Antibody against a 2Fe-2S ferredoxin-type domain-containing protein from Spirochaetota: the hard part is that the chosen site is a patchwork. Basic R5, R49 and R51 sit close to acidic D76, E77 and E92, with small greasy spots (A9, I53, V94, P96) in between and strand backbone that can hydrogen bond. A side chain that suits one target residue can easily offend its neighbor.

The binder is an antibody Fv, numbered sequentially along each chain, so these are not Kabat or IMGT numbers. Every verdict on binding below comes from a computed estimate of the interface, and the structures are modelled too; nothing was measured.

Target sequence: MARARLSYADRPAAEFETSLAMSILVSAGRAGVPLRHDCGGKAQCGTCRVRVISGTISPMADRERARLHAVRAGNDERLACQARAGSDLVLEAVLPLGAAEKNRGPRGGQA

Starting antibody, heavy-chain then light-chain: VH: QVQLVQSGAEVKKPGSSVKVSCKASGGSSSYLYFSWVRQAPGQGLEWMGSIYLTTGTTNYAQKFQGRVTITADESTSTAYMELSSLRSEDTAVYYCARGSKYYLAHWGQGTLVTVSS VL: DIQMTQSPSSVSASVGDRVTITCRASQGISALLNWYQQKPGKAPKLLIYAASRLHSGVPSRFSGSGSGTDFTLTISSLQPEDFATYYCQQSLSPPTFGQGTKVEIK

This is the structural model for those sequences.
Amino acid sequence: MARARLSYADRPAAEFETSLAMSILVSAGRAGVPLRHDCGGKAQCGTCRVRVISGTISPMADRERARLHAVRAGNDERLACQARAGSDLVLEAVLPLGAAEKNRGPRGGQA
Amino acid sequence: QVQLVQSGAEVKKPGSSVKVSCKASGGSSSYLYFSWVRQAPGQGLEWMGSIYLTTGTTNYAQKFQGRVTITADESTSTAYMELSSLRSEDTAVYYCARGSKYYLAHWGQGTLVTVSS
Amino acid sequence: DIQMTQSPSSVSASVGDRVTITCRASQGISALLNWYQQKPGKAPKLLIYAASRLHSGVPSRFSGSGSGTDFTLTISSLQPEDFATYYCQQSLSPPTFGQGTKVEIK
Repeated sequence: MARARLSYADRPAAEFETSLAMSILVSAGRAGVPLRHDCGGKAQCGTCRVRVISGTISPMADRERARLHAVRAGNDERLACQARAGSDLVLEAVLPLGAAEKNRGPRGGQA
Repeated sequence: QVQLVQSGAEVKKPGSSVKVSCKASGGSSSYLYFSWVRQAPGQGLEWMGSIYLTTGTTNYAQKFQGRVTITADESTSTAYMELSSLRSEDTAVYYCARGSKYYLAHWGQGTLVTVSS
Repeated sequence: DIQMTQSPSSVSASVGDRVTITCRASQGISALLNWYQQKPGKAPKLLIYAASRLHSGVPSRFSGSGSGTDFTLTISSLQPEDFATYYCQQSLSPPTFGQGTKVEIK
């Protein structure tokens, strides 16, 4: 099991366990770590974008690549709903949490 | 392409205040931090503080706590740094930079502030 | 605060030389270490973040390595435009910079 540290613009960082078996979004959700995902983890919105500061991450599929291109993401950004950890990670949430994440906490992911 | 343009050089007397502006242009960016870093003549770099543009949340270096105020105007994409109770050792070039929590990707040209009696 | 110590303070080198600069943190910072280049009268420019990741547009002759407390910036074959001062900076806690290393023409 790998560990991720997820930092936010406006709240303390959180740590959670990850694996290649599930997406970063699902792993965060299982641990009660909030992360925005307006489309429900379907690679349709880009709100689950994380900046990968350090660590290795699963290869990018075409659908993820297309969504990242459409939202003009930086080269070090991934969709947390599509990406899986290959090692310990240091991540930064690209967008602030939405009202749903602040009020309910994260759901187990939908990847 | 993101560009950061800072206000012009200033000469100030001890005890006064200075406010430096930093305007970002060139489109949207996922970098949420504006940071202020200064450099005294012949010296190294010293982080002063940061502001998250979207929330207005600030963090200040302890050395400057109480003397520095960092603000932002999201509608104009402009950050400001005000330093009060100026002393001669505050003579420095003041840089703004934009980045993430973990690195400073884009830098302004710097603003020389000279404090002399 | 985490103190960052660079060495050497300066190095004289010729075009084509391999240059190595080290940076030591006063406590473990994982890989949260950046390198910046600054030319006289100019703003710093990000070269490397997270110890070893090249920022966009940085030539491949620049490389970084290290984890924990000891970090290295290497310029494999020095070019005329590489004469500058180099700073390391940790990003685990409130940012702090090393004191700088000046690379000069021999």

In the starting model, heavy-chain S30, Y31, S100 and Y103 gathered around R51, K101 and Y102 met E92, and Y52 lay against A9. The light-chain added Y49 at D76 and A50 at I53. Each round below was built on the current lead.

Round 1: heavy-chain Y52L and K101I

The Y52L and K101I changes together seemed to hurt predicted binding badly, so the lead stayed put. Y52, in CDR-H2, had rested against target A9. K101, in CDR-H3, had made a hydrogen bond to E92 through its own backbone. The model could not place either replacement reliably. Swapping an aromatic and a positive side chain for purely greasy ones probably suits this mixed surface poorly, but the pair can't say which swap mattered more.

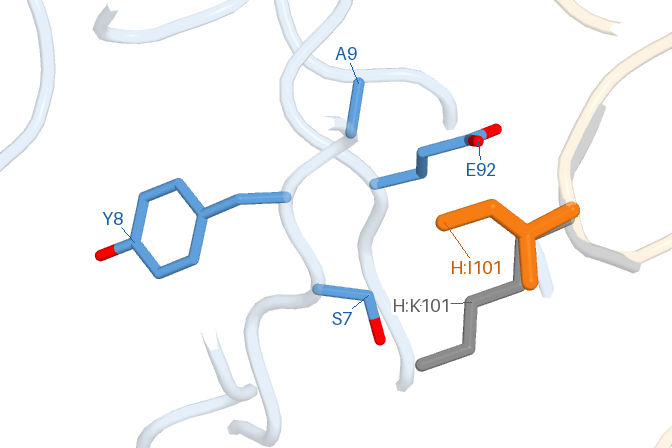
Heavy-chain K101I, with the old side chain in gray, the new one in orange and target residues S7, Y8, A9 and E92 in blue. Here and below, any dashes link polar atoms that lie close in one sampled model; the discussion ignores those that don't recur across predictions.

Round 2: heavy-chain S100L and Y103Q

The binder was altered by S100L and Y103Q, and its predicted grip on the target was greatly loosened. The lead was unchanged. Both positions are in CDR-H3: S100 had touched R51 and hydrogen bonded to E92, while Y103 had lain on R51 and hydrogen bonded to D76. Neither new side chain got a dependable position. Leucine can't hydrogen bond through its side chain and glutamine has no aromatic ring, which may be why the pair failed, though their shares can't be separated.

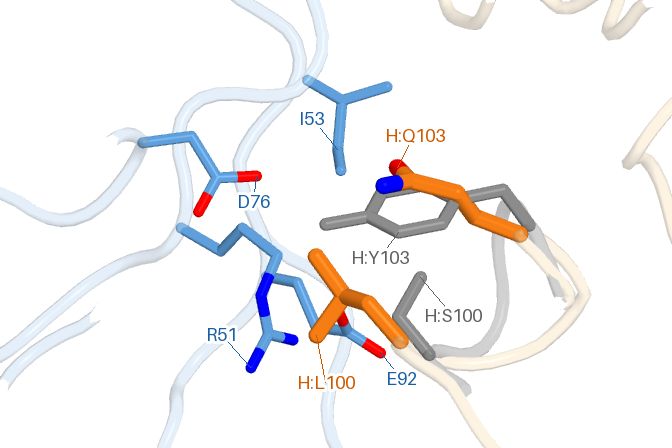
Heavy-chain S100L and Y103Q laid onto the earlier design's pose, near target residues R51, I53, D76 and E92.

Round 3: heavy-chain T54V

The T54V variant showed much reduced predicted binding to the target, and the lead carried on without it. T54 sits in CDR-H2 and had only grazed target P96. Valine is about the same size but lacks the hydroxyl, and the model gave it no trustworthy placement. So slight a starting contact doesn't explain so large a drop.

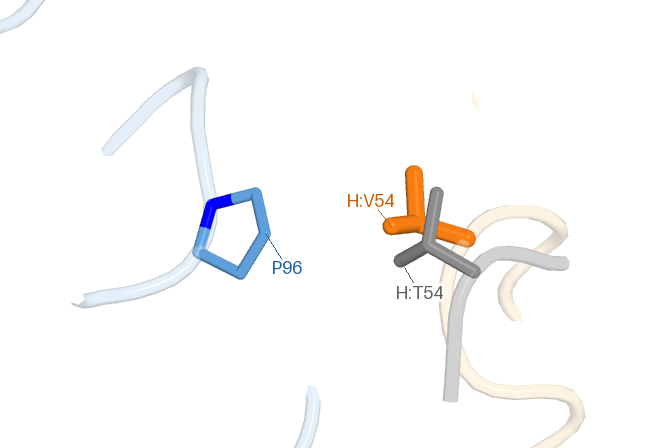
Heavy-chain T54V beside target residue P96.

Round 4: heavy-chain Y52M and light-chain A50Q

Should Y52M and A50Q be adopted together, the target was predicted to be held far more weakly, so neither was kept. Heavy-chain Y52 had covered A9, and light-chain A50, in CDR-L2, had sat against I53. Neither replacement could be positioned with any assurance. Methionine gives up the aromatic ring, and glutamine brings a longer polar chain to greasy I53. Either could plausibly be at fault, and this round doesn't isolate them.

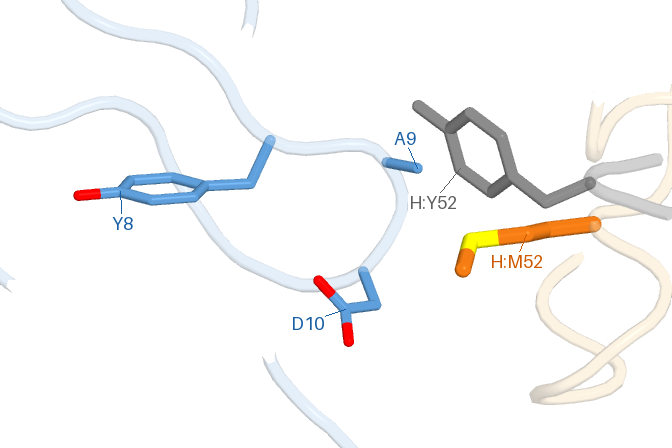
Heavy-chain Y52M near target residues Y8, A9 and D10.

Round 5: heavy-chain K101S

K101S was predicted to render the binder far less potent than the current lead, which therefore stood. This time the CDR-H3 position was tested alone. The one contact listed for K101 was its backbone hydrogen bond to E92, which serine could in principle also make, yet the model found no reliable arrangement for S101. A fair inference is that losing a long, positive side chain near acidic E92 hurt.

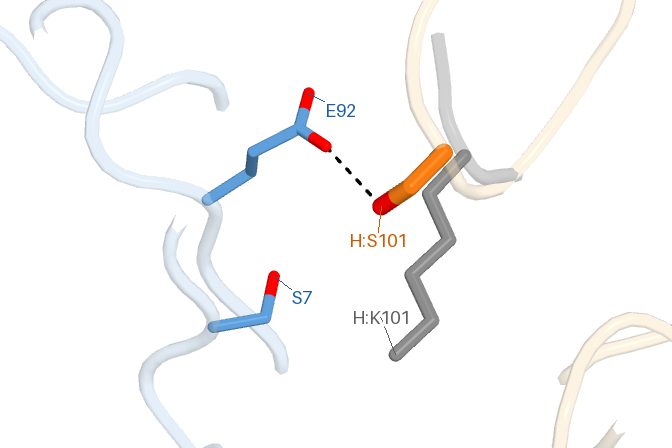
Heavy-chain K101S near target residues S7 and E92.

Round 6: heavy-chain S30N and light-chain P94G

The S30N and P94G changes together seemed to do next to nothing for predicted binding, and the lead was kept. In CDR-H1, S30 had hydrogen bonded to R51 and E77 with its side chain and to R51 again with its backbone. N30 kept the backbone bond and the one to E77, added hydrogen bonds to R49 and to the backbone of R72, and lay against E77 and V94. Light-chain position 94, in CDR-L3, had no steady target contact before or after. Heavy-chain Y103 also reached I53. Asparagine is polar like serine, so it plausibly fits here, but the contacts don't explain why the extra bonds brought no predicted gain.

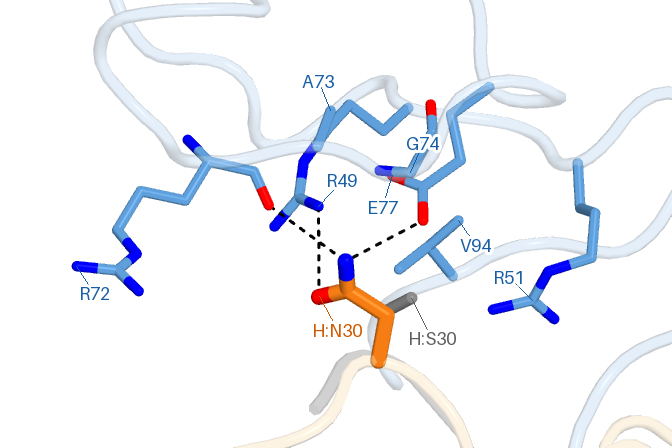
Heavy-chain S30N among target residues R49, R51, R72, A73, G74, E77 and V94.

Round 7: heavy-chain T54V and light-chain R53I

The binder was altered by T54V and R53I, and its predicted grip was greatly loosened; the lead didn't move. T54 had just brushed P96, and light-chain R53, in CDR-L2, had only light contact with V52, I53 and S54. Neither new residue was placed convincingly. T54V alone had already fared about this badly on the same lead, so this round says little about isoleucine at light-chain 53.

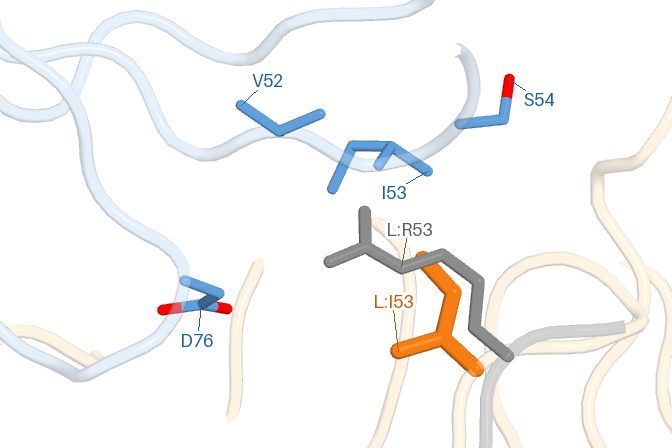
Light-chain R53I near target residues V52, I53, S54 and D76.

Round 8: light-chain R53V

The R53V variant showed reduced predicted binding to the target, a plain loss rather than a collapse, and was not carried forward. R53's light contact with V52, I53 and S54 disappeared, leaving V53 with no lasting touch on the target. Valine is shorter, uncharged and unable to hydrogen bond through its side chain, so it probably had little to offer this strand.

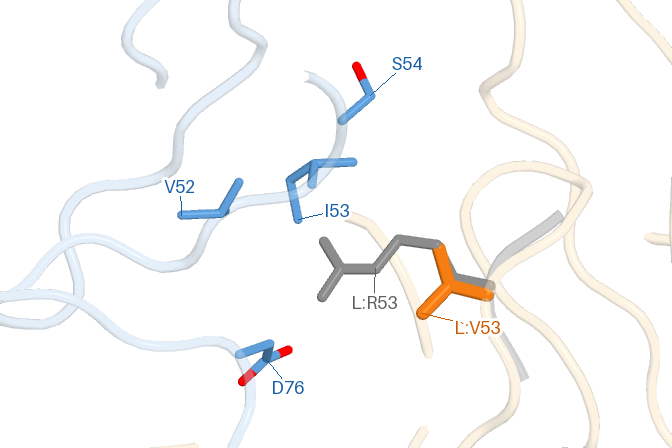
Light-chain R53V near target residues V52, I53, S54 and D76.

Round 9: heavy-chain T57N and light-chain L92D

Should T57N and L92D be adopted, the target was predicted to be held more tightly, and both went into the new lead. In CDR-H2, T57 had only skimmed D10, while N57 hydrogen bonded to the backbone of A9. In CDR-L3, L92 had no steady contact, while D92 formed a salt bridge with target R5. Heavy-chain Y103 gained contact with I53, though Y102 lost its hydrogen bond to S7. An acid facing a basic residue is sensible chemistry, but the two changes came together, so neither can claim the gain.

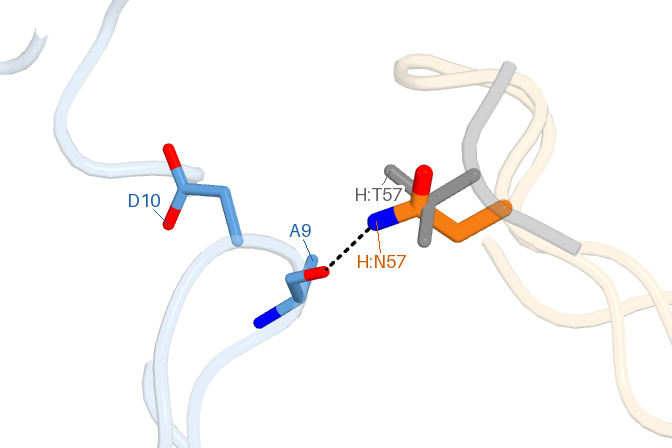
Heavy-chain T57N near target residues A9 and D10.

Round 10: heavy-chain S28W and T54V

S28W and T54V together were predicted to render the binder far less potent than the current lead, so the round 9 design stayed. S28, in CDR-H1, had been at the fringe of R72, and T54 still only skirted P96. The model couldn't settle either replacement. Tryptophan is a very large substitute for serine and may have crowded the site, but this pair can't separate its effect from valine's.

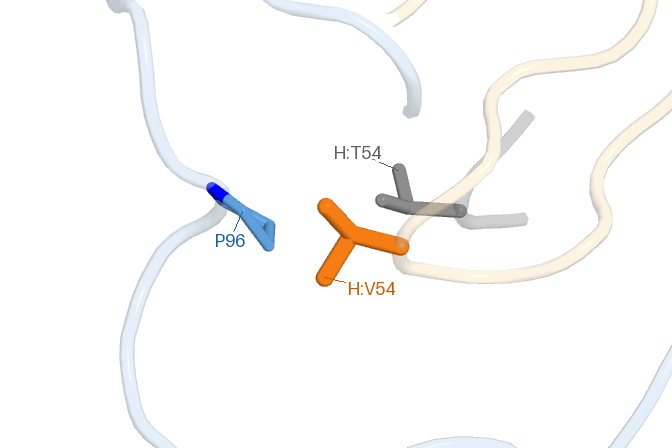
Heavy-chain T54V beside target residue P96.

Round 11: heavy-chain S30D

The S30D change seemed to hurt predicted binding, and the lead was retained. Serine's side chain had hydrogen bonded to R51 and E77. D30 kept the backbone bond to R51, formed a salt bridge with R49 and touched V94, and nearby L32 reached P96. However, its negative charge also sat close to E77. That repulsion may have outweighed the new salt bridge, whereas uncharged N30 had come out about even.

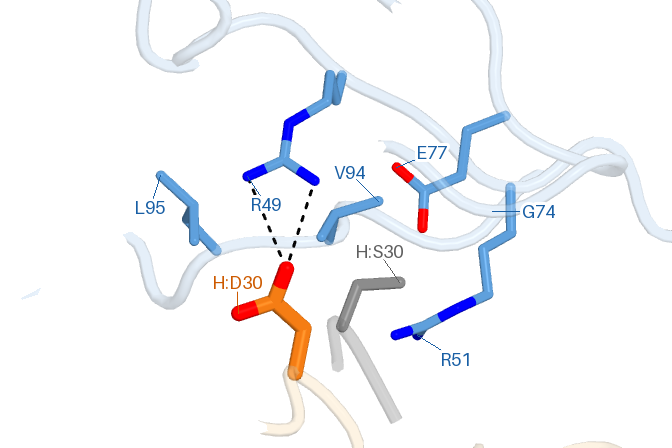
Heavy-chain S30D among target residues R49, R51, G74, E77, V94 and L95.

Round 12: heavy-chain Y102K

The binder was altered by Y102K, and its predicted grip was greatly loosened, leaving the lead as it was. Y102, in CDR-H3, had been nestled against I53, V90 and E92. K102 had no dependable position. Lysine might have been expected to like E92, but it lacks the aromatic ring that covered I53 and V90, and that is the likelier reason for the loss.

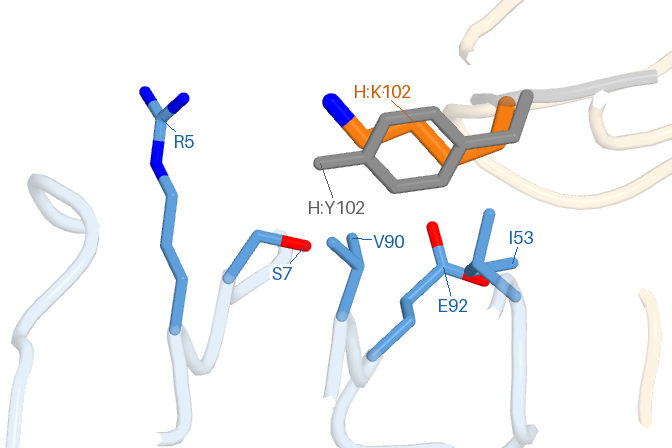
Heavy-chain Y102K near target residues R5, S7, I53, V90 and E92.

Round 13: light-chain A31V and R53K

The A31V and R53K variant showed improved predicted binding, and both changes joined the lead. In CDR-L1, V31 made only a faint contact with S54 where A31 had made none. In CDR-L2, R53 had hydrogen bonded to the backbone of I53 and G55, and K53 did the same with V52 and I53. Lysine, like arginine, is long and positive, so it plausibly keeps this role. Heavy-chain S29 also gained hydrogen bonds to R49, V71 and R72, while S30 lost its side-chain bond to R51, Y31 its contact with R51 and Y102 its contact with V90. Credit can't be split between the two changes.

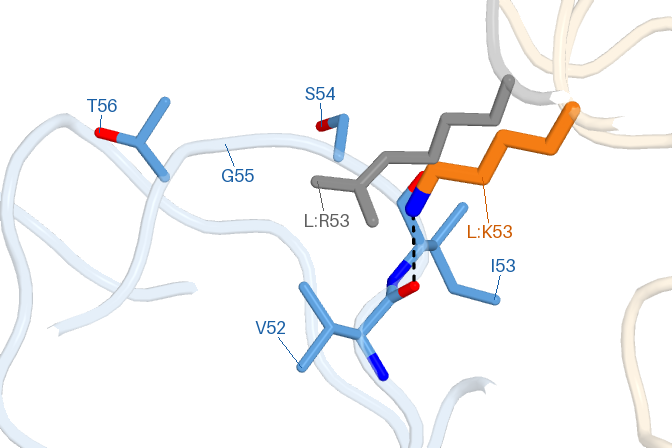
Light-chain R53K near target residues V52, I53, S54, G55 and T56.

Round 14: heavy-chain T54V

Should T54V be adopted in this newer background, the target was predicted to be held more tightly, and it became part of the lead. V54 now lay properly against P96, which T54 had merely grazed. S30 regained its hydrogen bond to R51, L32 met V94 and K101 met S7, at the cost of Y103's hydrogen bond to R51. A greasy side chain against proline is a reasonable match. Why the same change failed alone on the starting design isn't clear from the contacts; the background had changed in between.

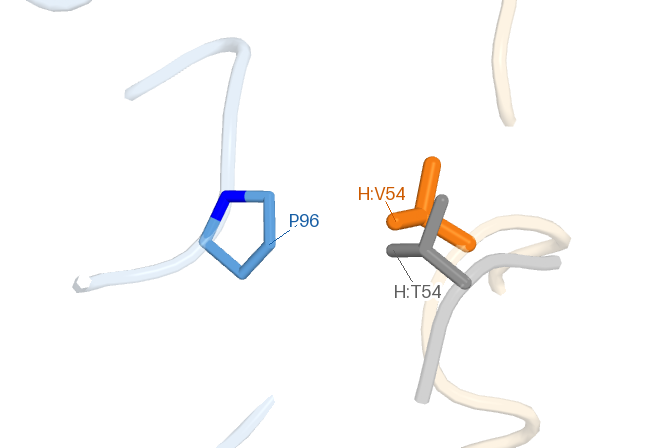
Heavy-chain T54V beside target residue P96.

Round 15: heavy-chain S100T

S100T was predicted to render the binder less potent than the current lead, so S100 stayed. Both serine and threonine rested against R51. The one listed loss was elsewhere, S30's hydrogen bond to the backbone of G74. Threonine's extra bulk may have nudged the loops, but the contacts only partly account for the drop.

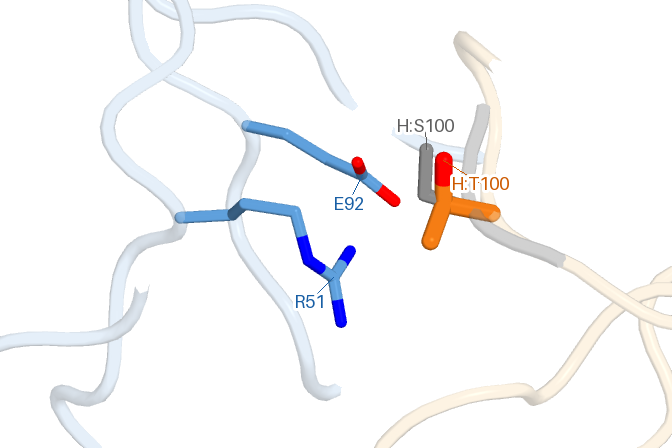
Heavy-chain S100T near target residues R51 and E92.

Round 16: heavy-chain S100D and Y102K

The S100D and Y102K changes together seemed to hurt predicted binding badly, and the lead was untouched. S100 had been against R51. Y102 had hydrogen bonded to S7 and covered S7, I53 and E92. Neither replacement was modelled with confidence. Losing the tyrosine ring is again a likely problem, since Y102K had failed alone, so the aspartate can't be judged here.

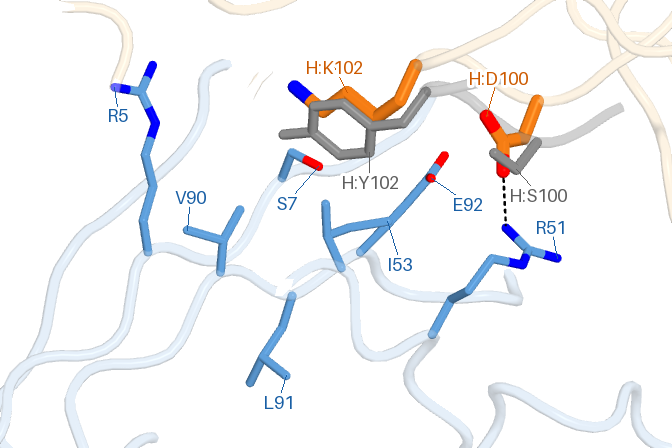
Heavy-chain Y102K and S100D near target residues R5, S7, R51, I53, V90, L91 and E92.

Round 17: heavy-chain S100T and K101R

The binder was altered by S100T and K101R, and its predicted grip was greatly loosened, so neither was kept. T100 still touched R51. K101 had lain against S7 and E92, hydrogen bonded to the backbone of Y8 and used its own backbone to bond E92; R101 kept only that last bond. Contact between Y33 and A9, and between Y102 and S7, also went. S100T alone had done less damage, so arginine probably added to it, which suggests that positive charge by itself isn't enough here.

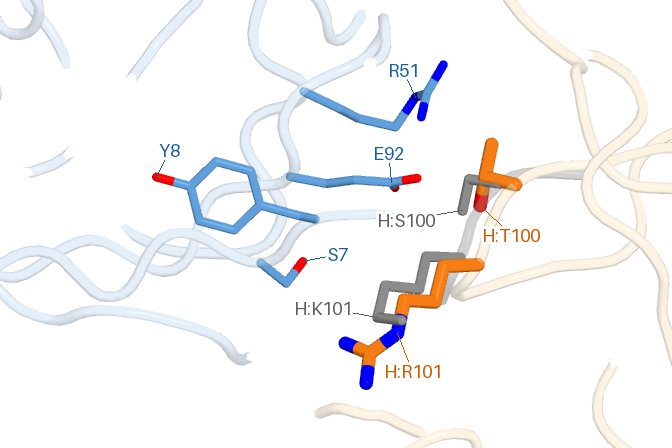
Heavy-chain K101R and S100T near target residues S7, Y8, R51 and E92.

Where it ended up

The best design was the round 14 lead, carrying heavy-chain T54V and T57N with light-chain A31V, R53K and L92D. It was predicted to bind far better than the starting antibody.

Final antibody, heavy-chain then light-chain: VH: QVQLVQSGAEVKKPGSSVKVSCKASGGSSSYLYFSWVRQAPGQGLEWMGSIYLVTGNTNYAQKFQGRVTITADESTSTAYMELSSLRSEDTAVYYCARGSKYYLAHWGQGTLVTVSS VL: DIQMTQSPSSVSASVGDRVTITCRASQGISVLLNWYQQKPGKAPKLLIYAASKLHSGVPSRFSGSGSGTDFTLTISSLQPEDFATYYCQQSDSPPTFGQGTKVEIK

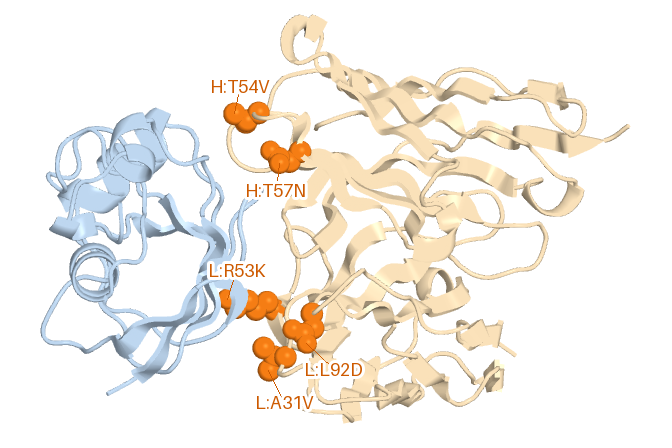
The whole final complex, with the target in pale blue, the binder in pale orange and the side chains that differ from the start as orange spheres.

What this target wants from a binder

The predictions favor a heavy-chain CDR-H3 that keeps K101 and Y102. K101 serves S7, Y8 and E92; serine failed there alone, and isoleucine and arginine failed in pairs. Y102 wants its aromatic ring over S7, I53 and E92, and lysine failed there alone. Position 100 favors small serine against R51, since even threonine cost something. Y103, at R51 and D76, looks worth keeping, though glutamine was only tried alongside S100L.

In CDR-H1, small polar S29 and S30 suit the mix of arginines, E77 and exposed backbone. Asparagine at 30 was tolerated, but an acid there risks E77. In CDR-H2, Y52 covers A9 and P96, and both replacements failed, though always in company. V54 suits P96 in the final background only, so retest it if the surroundings change. N57 ended up against D10.

On the light-chain, a long basic residue at 53 can reach the strand backbone at V52 and I53, while valine there did worse. Small A50 fits I53. D92 is less certain: its salt bridge with R5 appeared when it was introduced but isn't among the final contacts, and its benefit was never separated from N57's. V31 carries the same doubt beside K53.

Overall, avoid greasy swaps at the polar CDR-H3 positions, acids near E77 and the loss of tyrosine rings, and retest any change once its background has moved.